The starting design is an 87-residue minibinder that lays its second and third helices against a mostly helical surface of its target, a DUF4254 domain-containing protein from Spirosoma.

Target: MTDQHDFQLINGRFSSNEAELLISELAQAKIQHHMRRIAWHDYAEEDIKALEVRIREIETDLRETIRLIKTTAGPEGSVDIEGVIRMRFVRQV

Starting design: MSPEEAEERYERIKALLERQAEELEEIVRAGTPDMKRELQRLMERIIEAYGVIRRFEHESGDEELAADLEEIHGPLYKAAWRALKAQ

Modelled complex:
Amino acid sequence: MTDQHDFQLINGRFSSNEAELLISELAQAKIQHHMRRIAWHDYAEEDIKALEVRIREIETDLRETIRLIKTTAGPEGSVDIEGVIRMRFVRQV
Amino acid sequence: MSPEEAEERYERIKALLERQAEELEEIVRAGTPDMKRELQRLMERIIEAYGVIRRFEHESGDEELAADLEEIHGPLYKAAWRALKAQ
């Protein structure tokens, strides 16, 4: 029985522009997921404010990461990116 | 992208958001039995528009214009959310 699974989402060498686009799209998907979850479930006004804070945090981290790509690899450089999603299947008790 | 291209895309995205706001008001005003379904479909389009804003920021490099669009989008999302909760 498999209780854990690793999904290798990203593994490769990307140009600086490709890396910036890729991580931006991943952050976007994360934020949109939160927006959908709050829209479809029985959440309160306080949860919307928490969502806004969470989005700002993600965007701040994203902008910092993009800045590091630009300043470290430069516009003609590249970035090695590895991203693995680890899932542990949790049974209802 | 050039500053002129960025401004043109900004205006198109802003117009998109403004039309979504108008559609929200129209759906609520109409009050049909299908209101919940219409709001759900509009909300999905509103959420997708967030992605359009993020792509615009990446391609233009203009964080200030993107932030202006987010300031329009946030209240729109909240208004649509409130309309859905009222159903």

The binder's Ile47, Tyr50, His73 and Tyr77 gather around the target's Met35, with salt bridges farther out along both helices. All structures and binding outcomes here are computed, and none has been checked by experiment. Each mutant is compared with the parent, the best design so far.

What happens with methionine in place of Trp81, on the binder's third helix?

Prediction: The mutant is predicted to bind worse. Tryptophan lies against the target's Ile38, Ala44, Glu45 and Ile48 and hydrogen-bonds to the Ile38 backbone. Methionine reaches only target Ile38 and Ala39, suggesting that a flexible chain cannot replace a broad ring with a hydrogen-bond donor.

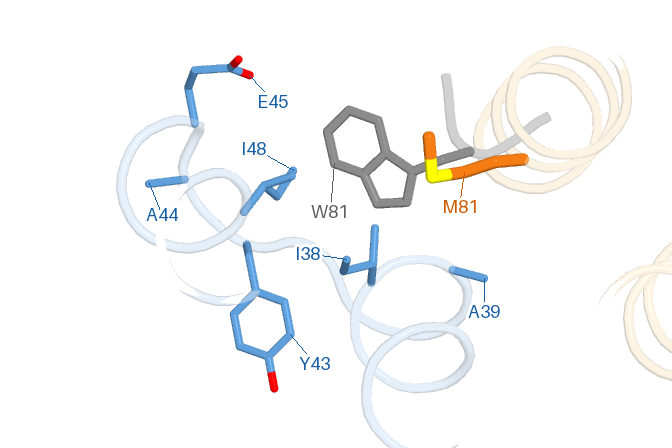
Methionine (orange) in place of Trp81 (gray), with target residues in blue, including Ile38, Ala39, Glu45 and Ile48. Dashes in these pictures mark polar contacts in a single prediction; only those that persist from model to model count as bonds in the text.

How does leucine in place of Lys85, near the binder's C-terminus, fare?

Prediction: Predicted affinity is far lower. Lysine forms a salt bridge with the target's Asp42 and a hydrogen bond to its His41 backbone. Leucine's side chain can do neither and finds no lasting contact.

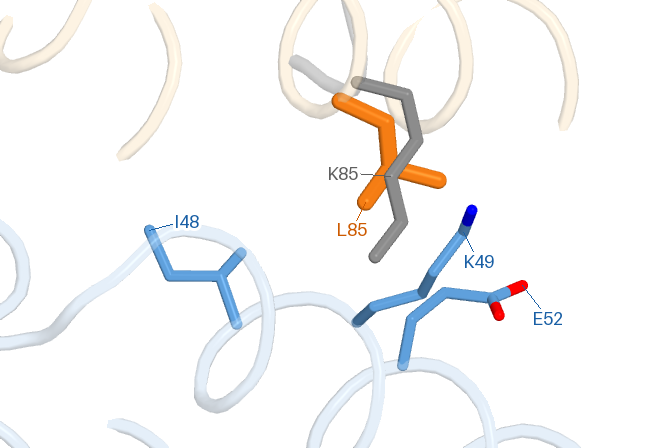
Leucine in place of Lys85, with the parent overlaid on the mutant's pose and target Ile48, Lys49 and Glu52 shown.

What does lysine in place of Arg82 do on the binder's third helix?

Prediction: This mutant is inferior by the score. The charge is conserved, yet the salt bridge to target Glu45 disappears, perhaps because it needs arginine's longer reach. Several contacts elsewhere also go, although binder Leu84 now meets target Trp40.

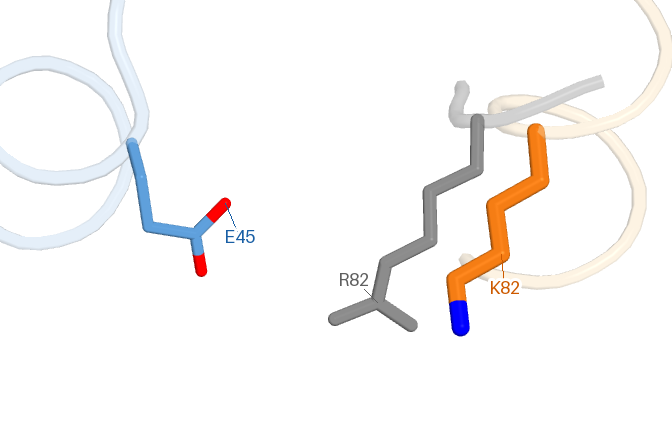
Lysine in place of Arg82, shown with target Glu45.

On the binder's second helix, what follows from aspartate in place of Glu44?

Prediction: It is predicted to bind worse. The shorter acid keeps the salt bridge to target Arg36 and adds packing against target Trp40, so the contacts do not explain the decline.

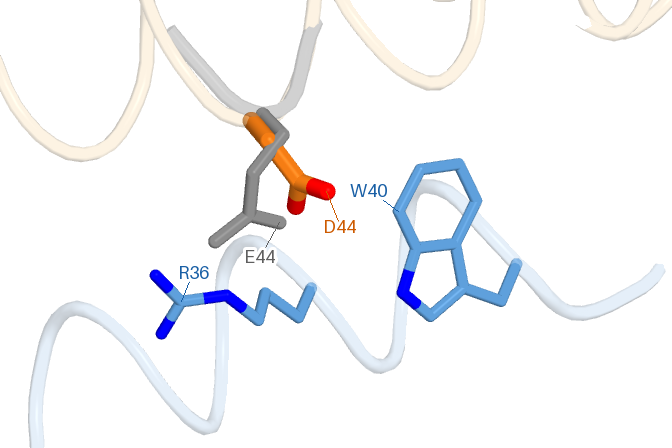
Aspartate in place of Glu44, with target Arg36 and Trp40.

What is the effect of histidine in place of Lys78, on the binder's third helix?

Prediction: The mutant is far inferior by the score. Lysine rests against target Ile48 and pairs its charge with target Glu52. Histidine, shorter and mostly neutral, makes only a hydrogen bond to that glutamate. Losing both packing and charge pairing probably matters, and binder Arg54, Tyr77 and Trp81 lose contacts too.

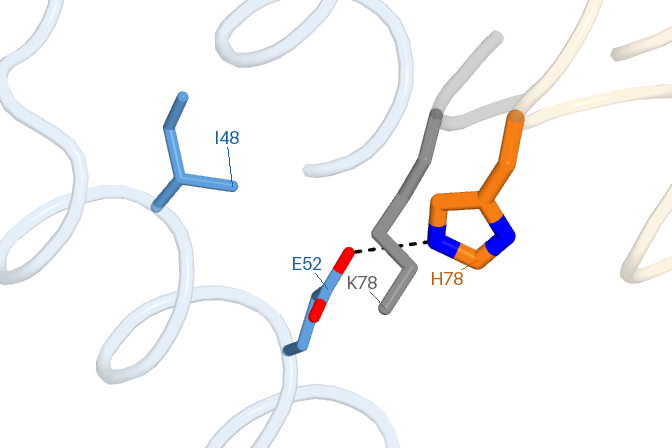
Histidine in place of Lys78, with target Ile48 and Glu52.

How does the binder respond to glutamine in place of Arg54, on its second helix?

Prediction: Its predicted affinity is lower. Arginine packs against target Gln28 and bridges to target Glu59, while glutamine only grazes these and target Ile31. The lost contacts appear to outweigh any relief from removing a positive charge near target Arg63.

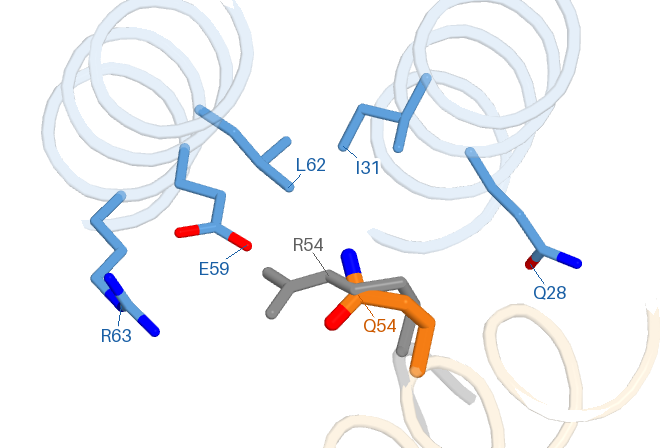
Glutamine in place of Arg54, with target residues including Gln28, Ile31, Glu59 and Arg63.

One step along the binder, what about leucine in place of Arg55?

Prediction: This mutant is predicted to bind worse. Arginine merely brushes target Gln28, leucine has no stable partner, and binder Leu84 gains contact with target Trp40. These changes offer no clear cause.

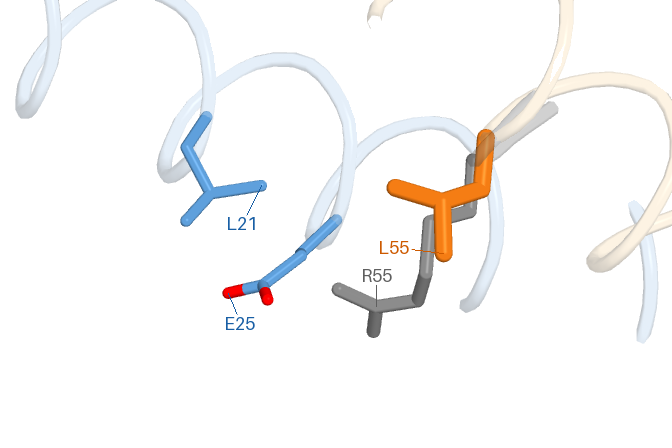
Leucine in place of Arg55, with target Leu21 and Glu25.

What comes of phenylalanine in place of His58, late in the binder's second helix?

Prediction: Predicted affinity is higher, and this mutant becomes the parent. Both rings sit against the target's Glu20 and Leu21. With the partners unchanged, the likely gain is a less polar ring that better suits the leucine and the carbon stem of the glutamate.

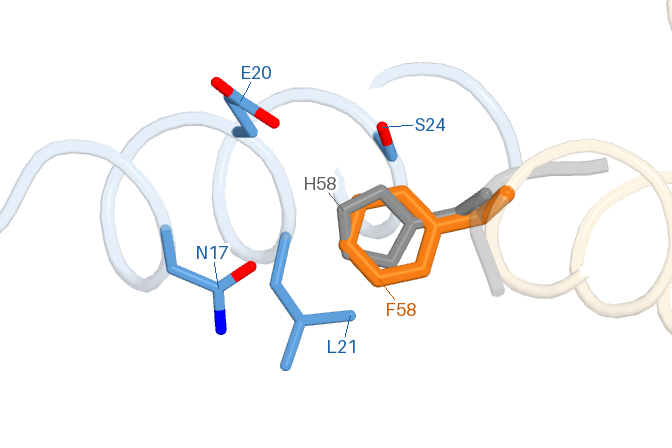
Phenylalanine in place of His58, with target Asn17, Glu20, Leu21 and Ser24.

With Phe58 carried forward, how does phenylalanine in place of Glu70 fare on the binder's third helix?

Prediction: The score is about the same, and the parent stays. In this parent, glutamate bridges to target Arg56 and Arg63 but lies near the like-charged target Glu59. Phenylalanine only skims that acid, so lost attraction and relieved repulsion may cancel.

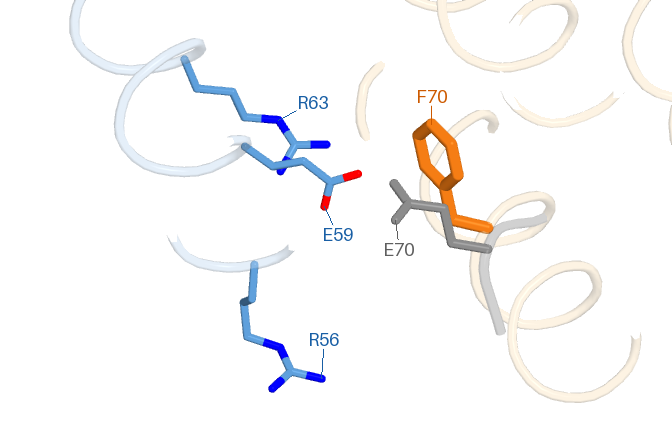
Phenylalanine in place of Glu70, with target Arg56, Glu59 and Arg63.

What happens near the binder's C-terminus with methionine in place of Lys85?

Prediction: The mutant is predicted to bind far worse. The parent's lysine donates a hydrogen bond to the backbone of target Tyr43, which methionine's side chain cannot do. The mutant cannot be placed reliably, leaving its contacts unknown, but the result echoes leucine and suggests that this target loop favors a charged donor.

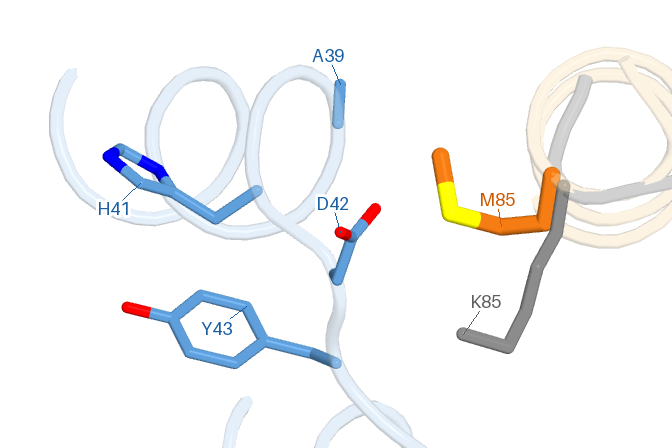
Methionine in place of Lys85, with target Ala39, His41, Asp42 and Tyr43.

What does aspartate in place of Ala67 do, early in the binder's third helix?

Prediction: Superior by the score, this mutant becomes the parent. Alanine has no persistent contact, whereas aspartate forms salt bridges with target Arg56 and Arg63. That pairing seems to outweigh both the nearness of target Glu59 and the loss of binder Glu70's bridge to target Arg63.

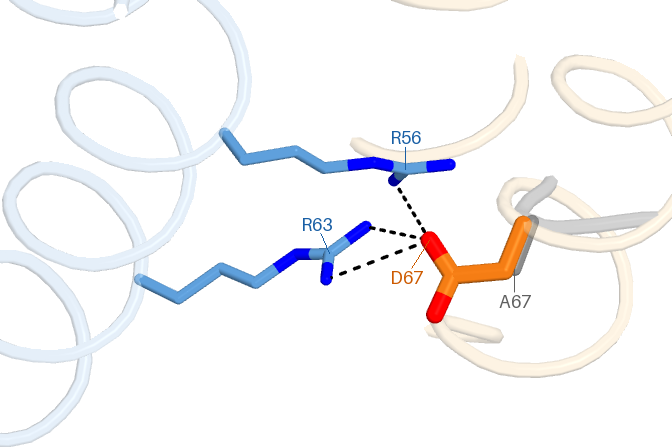
Aspartate in place of Ala67, with target Arg56 and Arg63.

In a binder now carrying Phe58 and Asp67, what follows from phenylalanine in place of Tyr77, on the third helix?

Prediction: Predicted affinity is essentially unchanged, so tyrosine stays. Removing the hydroxyl costs a hydrogen bond to the backbone of target Met35. The ring still presses against the target's Met35 and Leu51 and adds its Ile38, suggesting that packing is the main job here.

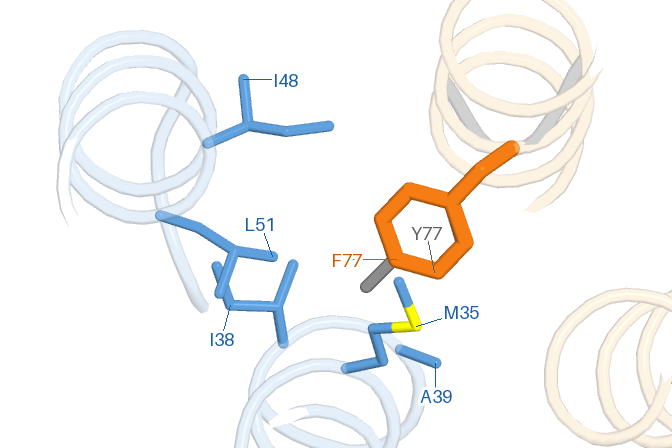
Phenylalanine in place of Tyr77, with target residues including Met35, Ile38 and Leu51.

How does the binder fare with threonine in place of Glu70?

Prediction: It is about level with the parent and is not kept. The parent's glutamate bridges to target Arg56, while threonine makes only glancing contact with target Glu59. Binder Asp67 also loses its bridge to that arginine. Less repulsion from target Glu59 may again offset the losses.

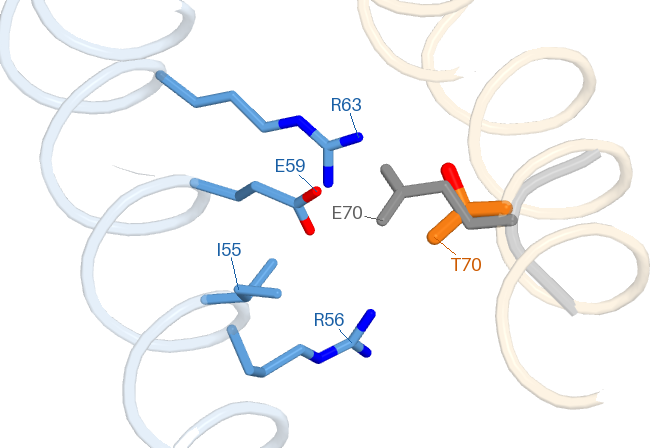
Threonine in place of Glu70, with target Ile55, Arg56, Glu59 and Arg63.

What if this binder charge is reversed, with arginine in place of Glu70?

Prediction: Predicted binding is much the same, and the parent stands. Arginine pairs with target Glu59 but approaches the positive target Arg63. Meanwhile binder Arg54 loses its hold on that glutamate, and the bridges to target Arg56 go. The substitution appears to trade one set of charge pairs for another.

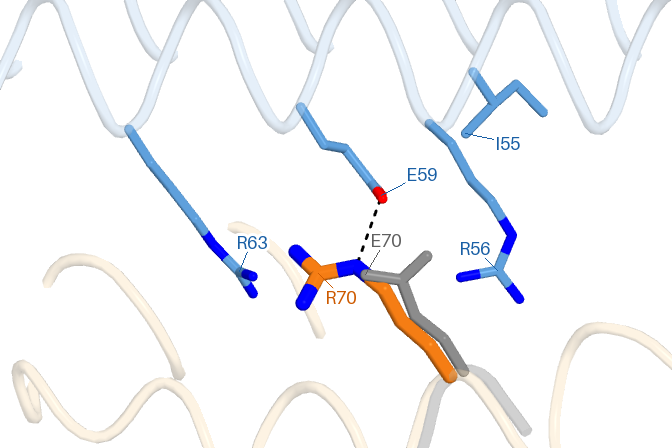
Arginine in place of Glu70, with target Ile55, Arg56, Glu59 and Arg63.

What is the effect of aspartate in place of Glu57, on the binder's second helix?

Prediction: By the score, the mutant is inferior. Either acid bridges to target Arg63, but binder Asp67 loses its bridge to target Arg56, and binder Arg54 its packing against target Glu59. Accommodating the shorter side chain may disturb the surrounding charge network.

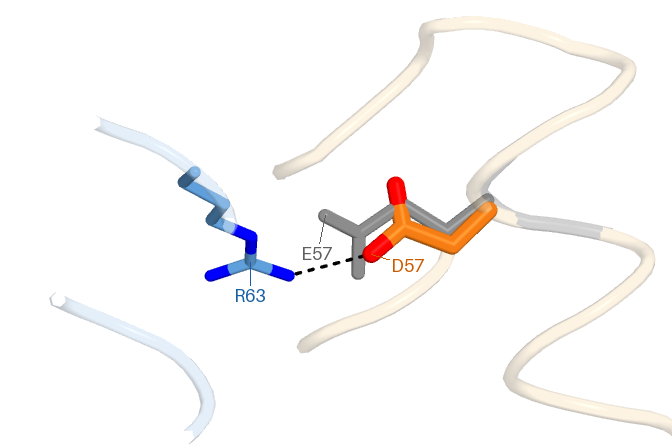
Aspartate in place of Glu57, with target Arg63.

On the binder's third helix, what comes of tyrosine in place of Trp81?

Prediction: It is predicted to bind about equally well, and tryptophan is retained. Tyrosine keeps the packing against target Ile38 and Ile48, though not Ala44 and Glu45, and the backbone hydrogen bond moves from target Ile38 to Tyr43. Set beside methionine, this suggests that either aromatic donor can fill the site.

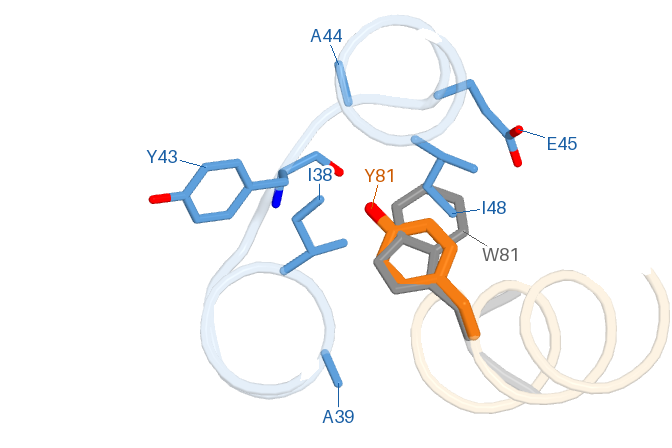
Tyrosine in place of Trp81, with target residues including Ile38, Tyr43 and Ile48.

How does aspartate in place of Glu44 fare in the binder carrying Phe58 and Asp67?

Prediction: The score hardly moves, and the substitution is not kept. Here glutamate lacks its earlier bridge to target Arg36 and only brushes target Trp40, against which aspartate packs. The same substitution lowers predicted affinity in the starting design, so its effect seems to depend on the background.

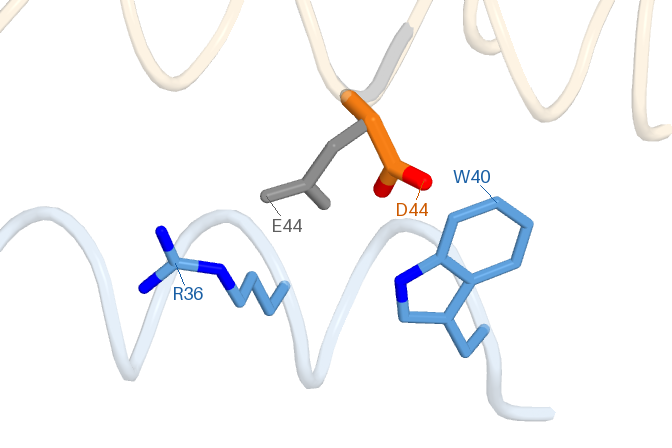
Aspartate in place of Glu44 in this parent, with target Arg36 and Trp40.

The best design overall has phenylalanine in place of His58 and aspartate in place of Ala67. It is predicted to bind far better than the starting design, and its interface is modelled with confidence.

Final design: MSPEEAEERYERIKALLERQAEELEEIVRAGTPDMKRELQRLMERIIEAYGVIRRFEFESGDEELADDLEEIHGPLYKAAWRALKAQ

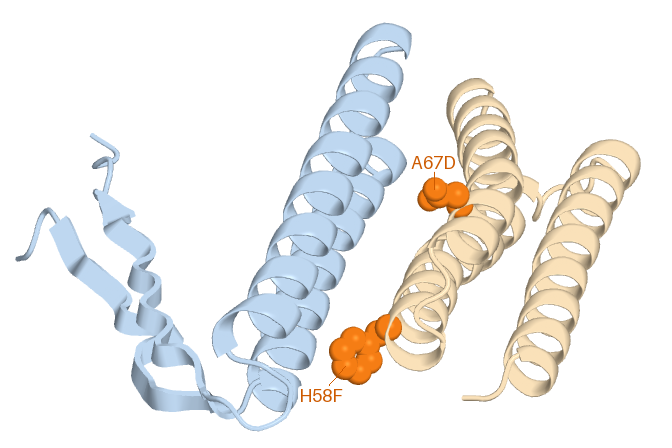
The final complex, with the target pale blue, the binder pale orange and the side chains that differ from the start as orange spheres.

Against this target, the predictions favor a nonpolar center flanked by well-placed charges. Binder Ile47, Tyr50 and His73, none of them varied, surround target Met35 along with a ring at binder position 77, where tyrosine and phenylalanine serve about equally. Binder position 81 favors tryptophan or tyrosine against target Ile38 and Ile48, and position 58 favors phenylalanine over histidine beside target Leu21.

Among the binder's charges, the predictions favor Lys78, Arg82 and Lys85 facing the target's Glu52, Glu45 and Asp42 loop, respectively, and binder Arg54 facing target Glu59. Binder Glu57 and Asp67 supply acids for target Arg63, with the aspartate also reaching target Arg56, while binder position 70 tolerates very different side chains. The substitutions most worth avoiding are nonpolar residues at binder position 85 and histidine at 78. Leucine at 55 is also disfavored, and even keeping the charge while shortening the side chain, at 57 or 82, lowers predicted affinity.